# A minibinder against a Domibacillus spore coat protein

The target was a spore coat protein from Domibacillus, possibly just one domain of it. The site combined the N-terminal loop (M1 to S4), a helical stretch bearing N6, G7, L8, Y10, F11 and K17, and a strand running from I120 to C125, with K48 nearby. All structures and changes in binding described here were computed, not measured.

Target sequence: MRHSRNGLLYFLTVLKKQQDQLKGMKTDICSSLLAKLFDADTIPIMLKVDSEYFEAAGSKDNCLFRTKYFRIESIDEEKDTVILSLLQPFDIYNCVTSYFNELSHLERTDTCVTLWIGSINALQCLDIDFMTKKVIIEPKW

Starting binder, 68 residues: SHLTRLSETKLPPYKTEEGTNIEEEVEDYVDEYGRRSSIIYMIIDGDDVVVYINENGTYIDFNPPPRR

Backbone model:
Amino acid sequence: MRHSRNGLLYFLTVLKKQQDQLKGMKTDICSSLLAKLFDADTIPIMLKVDSEYFEAAGSKDNCLFRTKYFRIESIDEEKDTVILSLLQPFDIYNCVTSYFNELSHLERTDTCVTLWIGSINALQCLDIDFMTKKVIIEPKW
Amino acid sequence: SHLTRLSETKLPPYKTEEGTNIEEEVEDYVDEYGRRSSIIYMIIDGDDVVVYINENGTYIDFNPPPRR
Repeated sequence: MRHSRNGLLYFLTVLKKQQDQLKGMKTDICSSLLAKLFDADTIPIMLKVDSEYFEAAGSKDNCLFRTKYFRIESIDEEKDTVILSLLQPFDIYNCVTSYFNELSHLERTDTCVTLWIGSINALQCLDIDFMTKKVIIEPKW
Repeated sequence: SHLTRLSETKLPPYKTEEGTNIEEEVEDYVDEYGRRSSIIYMIIDGDDVVVYINENGTYIDFNPPPRR
């Protein structure tokens, strides 16, 4: 059936605005405790192109990696494109992982890709808590 | 897994500040472990979208099957 361009553009715009609001809270320094608890400026997303999760390759600190996780950087309605930056995925041992069930946290990179909006069939939003490196504490109970 | 419907809410059509016309119908669920989930059926400027929300995040389908 018809691809929902209007719906996709709406949600990309909403996510970008929500992401910008997170950055505003961080830079506003409303509370140093809040800044520590919500030290995130990214809503991590996955997206589908041709019914498959879109995967891109990048480089950070001379290490090649592949990822299915992205940050919305900009939307160009005239060209019908979106610029996404790659997020590098790590497990609890701080090793790069390609598996969601191992995913512990994501890190921003400067590597970007551009996608035609019309190619995107679905978006999946991940918890912003993935942008925070976690300390694993074994339960005492 | 058994889902129990908690609510079904059909909002009147509305227009965002940016001029987007939106219709929403929200179905809320809970499973036997108390985990919440939602399905939102949307029409956005005439285009069908379905949003799935659960403890793992939000999934937005821009090519949903036709609604019965």

Each variant was compared with the baseline, meaning the best design up to that point. Substitutions always refer to the binder.

## The face over target Y10 and F11

The first variant was L11→P + T16→D + I60→M. Binder L11 had no stable contact, T16 grazed target Y10, and I60 packed against target F11 and L123 while pairing with the L123 backbone. Carrying these substitutions, the binder formed a stronger predicted interaction and became the baseline. The three positions kept their contact patterns, and binder V49 now rested on target G7. Flexible methionine may have fitted the hydrophobic surface better than branched isoleucine, but its contribution was not isolated.

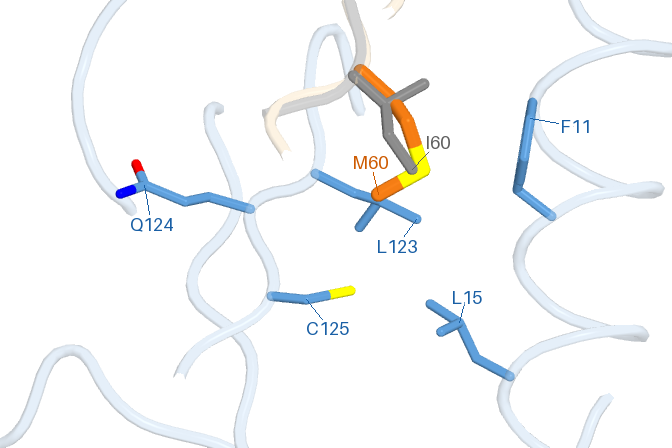
I60→M beside target F11, L15 and L123 to C125, with the old side chain gray, the new one orange and target residues blue. These views use one predicted model apiece and draw its polar contacts as dashes; the discussion ignores those that don't recur across predictions.

Next came E8→R + Y14→R + V51→L + N54→D. Of the old residues, only V51 steadily touched the target, at F11. The binder ended up binding better in the prediction, and all four substitutions were carried forward. Binder L51 still lay on target F11, and the other three remained out of contact. The longer leucine may have covered the ring more fully, though the contacts did not reveal which change mattered.

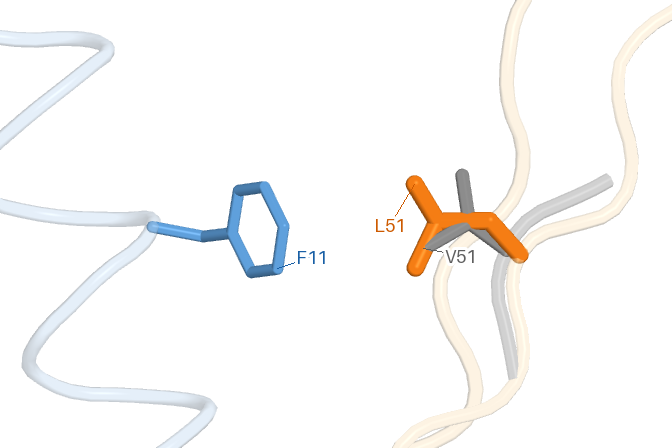
V51→L beside target F11.

In T20→I + L51→M + P64→N, the old residues lay on target Y10, on F11 and lightly against M1, respectively. The predicted effect was highly unfavorable. Binder I20 and M51 kept their partners, while N64 had none. Elsewhere, binder D47 lost hydrogen bonds to target R5 and N6, gaining one to the G7 backbone, and binder D48 lost its bond to target S4. Removing the proline may have loosened the loop beside the target's N-terminus.

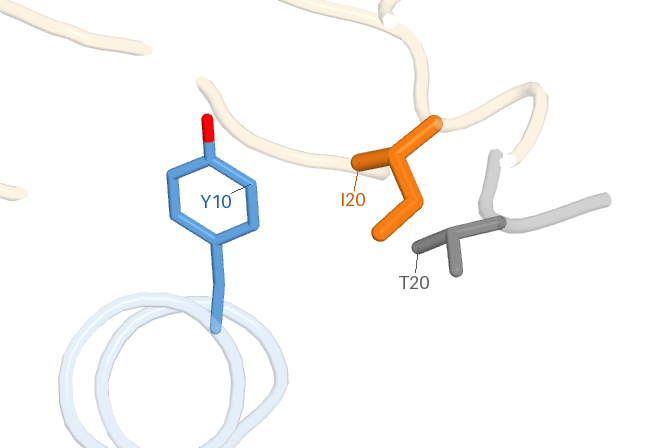
T20→I beside target Y10.

## Where the target's helix meets its strand

V49→L + M60→Y + F62→N altered the contacts of V49 with target G7 and of M60 with target F11 and L123. Binder F62 had nestled among target S4, G7, L8, F11 and N121 to L123, with backbone hydrogen bonds to S4 and N121. This variant formed a much weaker predicted interaction than the baseline. Binder N62 held only target N121, and Y60 traded packing on target L123 for L8 and A122. The pose shifted, pulling binder M42 and I44 off target F11. A small polar amide was probably a poor replacement for a ring bridging helix and strand.

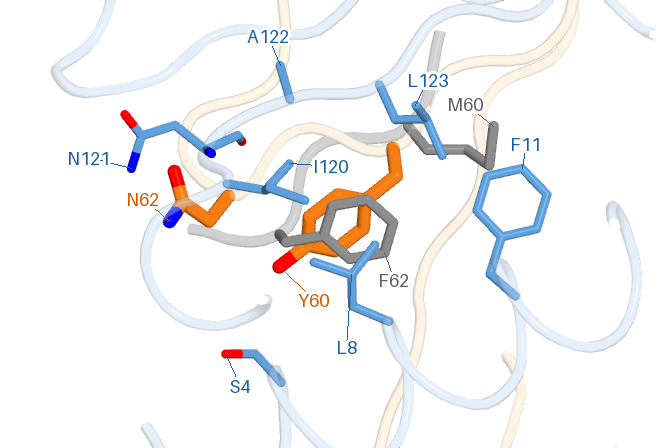
F62→N + M60→Y among target S4, L8, F11 and I120 to L123.

E18→M + I22→V + M60→G + F62→P changed the same pair, along with E18, which formed a salt bridge to target K17, and I22, which lay on target Y10. Modelled binding ended up far worse, with no reliable placement of the binder. Glycine offered no side chain for packing, and proline lacked a backbone NH to donate, so both plausibly undermined the pairing with the target's strand.

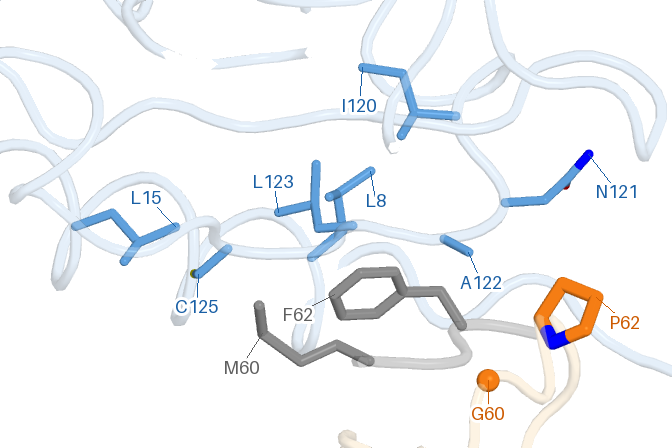
F62→P + M60→G overlaid on the baseline pose, with target L8, L15, I120 to L123 and C125.

## The target's N-terminal segment

In T20→Y + D47→T + N63→S, binder T20 had touched target Y10, and N63 target H3. Binder D47 had packed against target S4 and N6, hydrogen bonding to the R5 and N6 backbone and to the N6 side chain. The computed effect was strongly unfavorable. Binder Y20 additionally reached target R5, but T47 exchanged the aspartate's hydrogen bonds for one to the target's G7 backbone. Binder S63 left target H3, and D45 and D48 lost their holds on target N6 and S4. A carboxylate suits the exposed NH groups at the start of a helix, a role threonine probably filled less well.

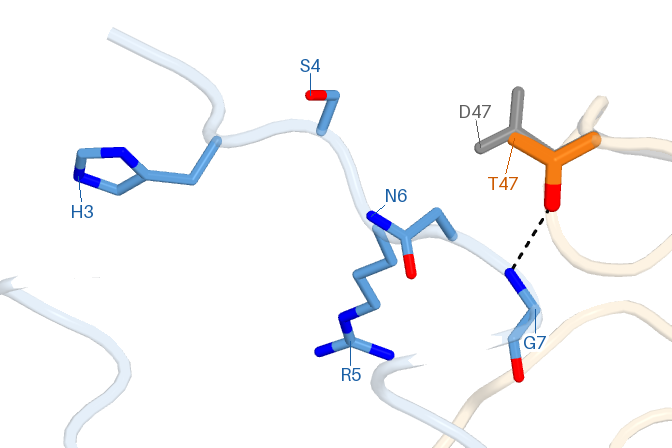
D47→T beside target H3 to G7.

## Along the target's strand

E18→L + D61→E + F62→K replaced the partner of target K17, an aspartate brushing target N121 and A122, and the ring between helix and strand. The interaction was predicted to be far weaker than the baseline's. Binder L18 moved to target Y10, losing the salt bridge, and E61 packed on target A122. Binder K62 retained target L8 and N121 and bonded to the G118 backbone, but no longer reached S4, G7, F11, A122 or L123. The new polar contact apparently could not repay the lost packing.

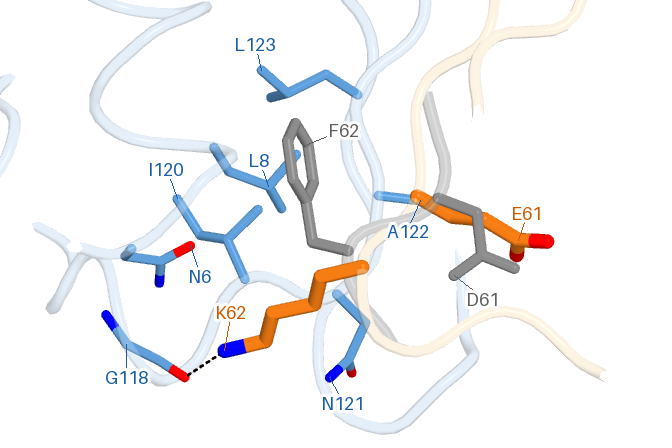
F62→K + D61→E near target N6, L8, G118 and I120 to L123.

V49→L + G57→E + F62→Y + P65→A involved the valine on target G7, the same ring, and light contacts from G57 to target C125 and from P65 to target M1. The binder ended up much worse in predicted binding, and its position was uncertain. Tyrosine kept an aromatic ring, but its hydroxyl may have lacked room or a partner. The other substitutions could equally have been responsible.

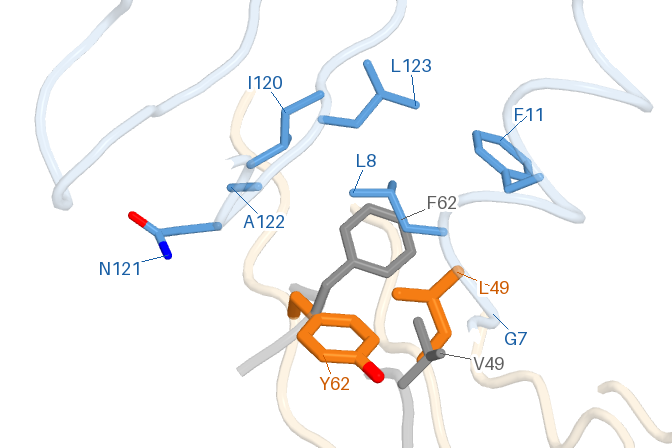
F62→Y + V49→L near target G7, L8, F11 and I120 to L123.

In Y59→W + M60→F + N63→L + P65→E, binder Y59 had hydrogen bonded to target K48 and packed on K48, A122 and Q124. The other three had touched target F11 and L123, H3, and M1, respectively. The modelled effect was very unfavorable, and no trustworthy complex emerged. Tryptophan removed the hydroxyl, and two enlarged side chains may have crowded the paired strands.

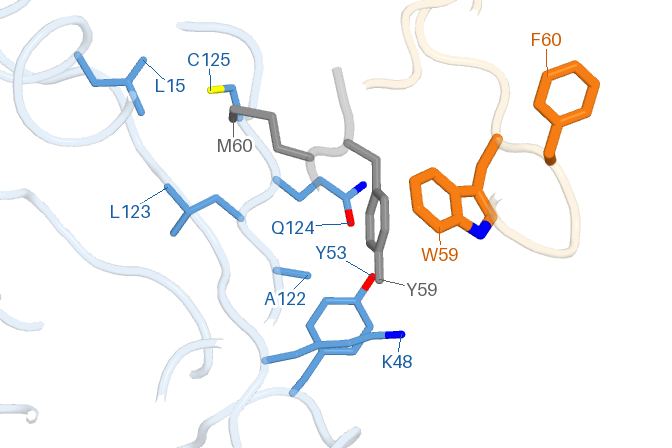
Y59→W + M60→F overlaid on the baseline pose, with target L15, K48, Y53 and A122 to C125.

## The hydrophobic center and its polar rim

I44→D + V49→N + F62→L + P65→E changed I44, which covered target G7, Y10 and F11, together with V49 on target G7, the F62 ring and P65 near target M1. With these, the binder formed a far weaker computed interaction and could not be placed with confidence. Burying polar groups against a nonpolar helix face would be costly, which offered a likely explanation.

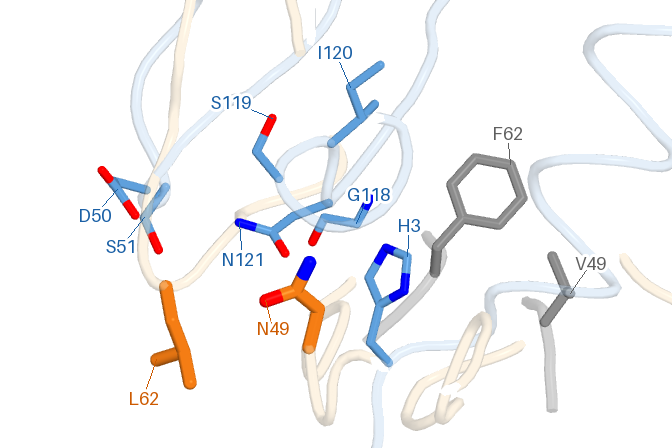
F62→L + V49→N overlaid on the baseline pose, with target H3, D50, S51 and G118 to N121.

In D16→R + D45→G + V49→I + Y59→F, binder D16 had skimmed target Y10, and D45 had packed on target N6 and bonded to it through its backbone. Binder V49 had met target G7, and Y59 target K48, A122 and Q124. Predicted binding ended up far poorer, without a dependable pose. Phenylalanine could not supply the tyrosine's hydrogen bond, and glycine may have made the loop too flexible.

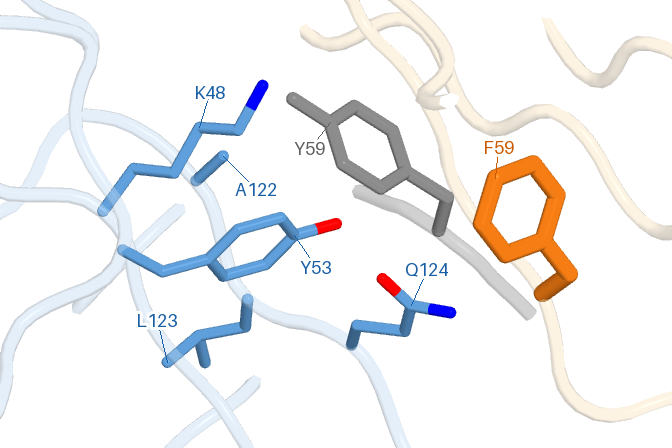
Y59→F overlaid on the baseline pose, with target K48, Y53 and A122 to Q124.

D16→F + D47→F + Y59→V + D61→Y replaced light contacts with target Y10, N121 and A122, the aspartate at target S4 to N6, and the tyrosine at target K48. The expected effect on binding was strongly unfavorable, and the binding mode was unresolved. Neither F47 nor V59 could make side-chain hydrogen bonds, so both polar anchors were probably lost.

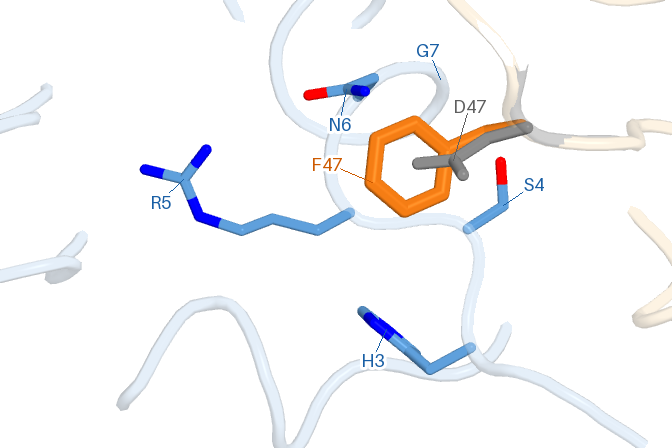
D47→F overlaid on the baseline pose, with target H3 to G7.

D45→N + D47→S + L51→N + P65→F changed both aspartates at target N6, the leucine on target F11 and the proline near target M1. The modelled interaction was much weaker than the baseline's, with no convincing arrangement of the chains. Serine, short and neutral, may have failed to cap the helix, while asparagine at 51 was a poor chemical match for an aromatic ring.

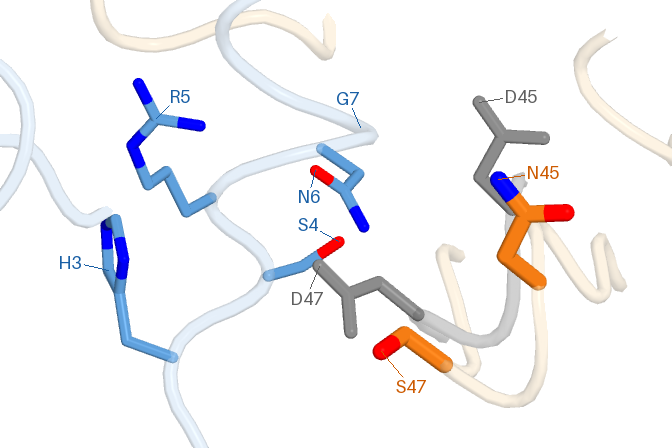
D47→S + D45→N overlaid on the baseline pose, with target H3 to G7.

L51→D + M60→Y + F62→M + P64→L replaced three residues packed on target F11 and a proline grazing target M1. The binder ended up far worse in computed binding, and its location remained in doubt. A charge beside target F11 and the loss of the ring at 62 could each have disrupted the hydrophobic cluster.

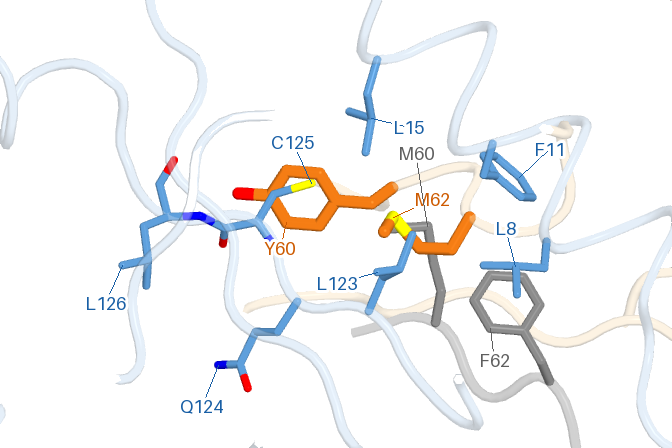
F62→M + M60→Y overlaid on the baseline pose, with target L8, F11, L15 and L123 to L126.

In D16→W + D45→L + L51→A + N56→H, binder D45 and L51 had engaged target N6 and F11, while D16 and N56 only brushed target Y10 and C125. The predicted effect was highly unfavorable, and no firm pose was obtained. Alanine probably left target F11 less covered, and leucine put a greasy group at a polar edge.

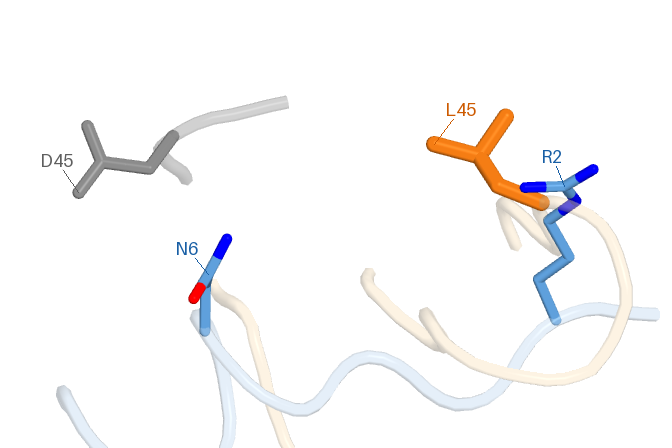
D45→L overlaid on the baseline pose, with target R2 and N6.

D47→Q + T58→R + N63→R altered the aspartate at target S4 to N6, the threonine whose backbone paired with target C125, and the asparagine on target H3. This binder formed a much weaker predicted interaction, with no credible docking position. Removing a negative charge and adding two positive ones may have suited the target's basic N-terminus poorly.

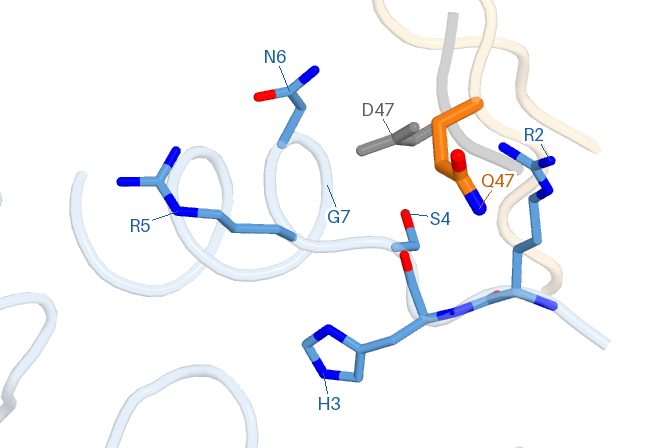
D47→Q overlaid on the baseline pose, with target R2 to G7.

## The whole interface

The best design was the second variant, carrying E8→R + L11→P + Y14→R + T16→D + V51→L + N54→D + I60→M. It had a confidently modelled interface and was predicted to bind far better than the starting binder.

Final sequence: SHLTRLSRTKPPPRKDEEGTNIEEEVEDYVDEYGRRSSIIYMIIDGDDVVLYIDENGTYMDFNPPPRR

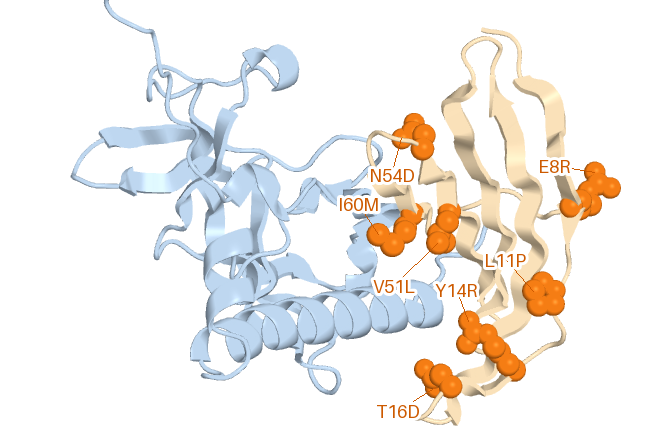
The final complex, with the target pale blue, the binder pale orange and side chains that differ from the start as orange spheres.

Because substitutions always came in groups, the preferences at single positions remained inferences. The predictions favored a nonpolar cover for target G7, Y10 and F11, built from binder I22, M42, I44, V49, L51 and M60, with phenylalanine at 62 bridging helix and strand. They also favored backbone pairing of binder 58, 60 and 62 with target C125, L123 and N121. At the rim, the preferred design had aspartates at 45 and 47 by target N6, a tyrosine at 59 bonded to target K48, and a glutamate at 18 facing target K17.

Every variant that replaced binder F62, D47, D45 or Y59 was predicted to bind far worse, even when the replacement was similar. The predictions argued for keeping these residues, and against polar or charged groups in the hydrophobic center, aromatic rings or glycine at 60, and loss of the prolines at 64 and 65.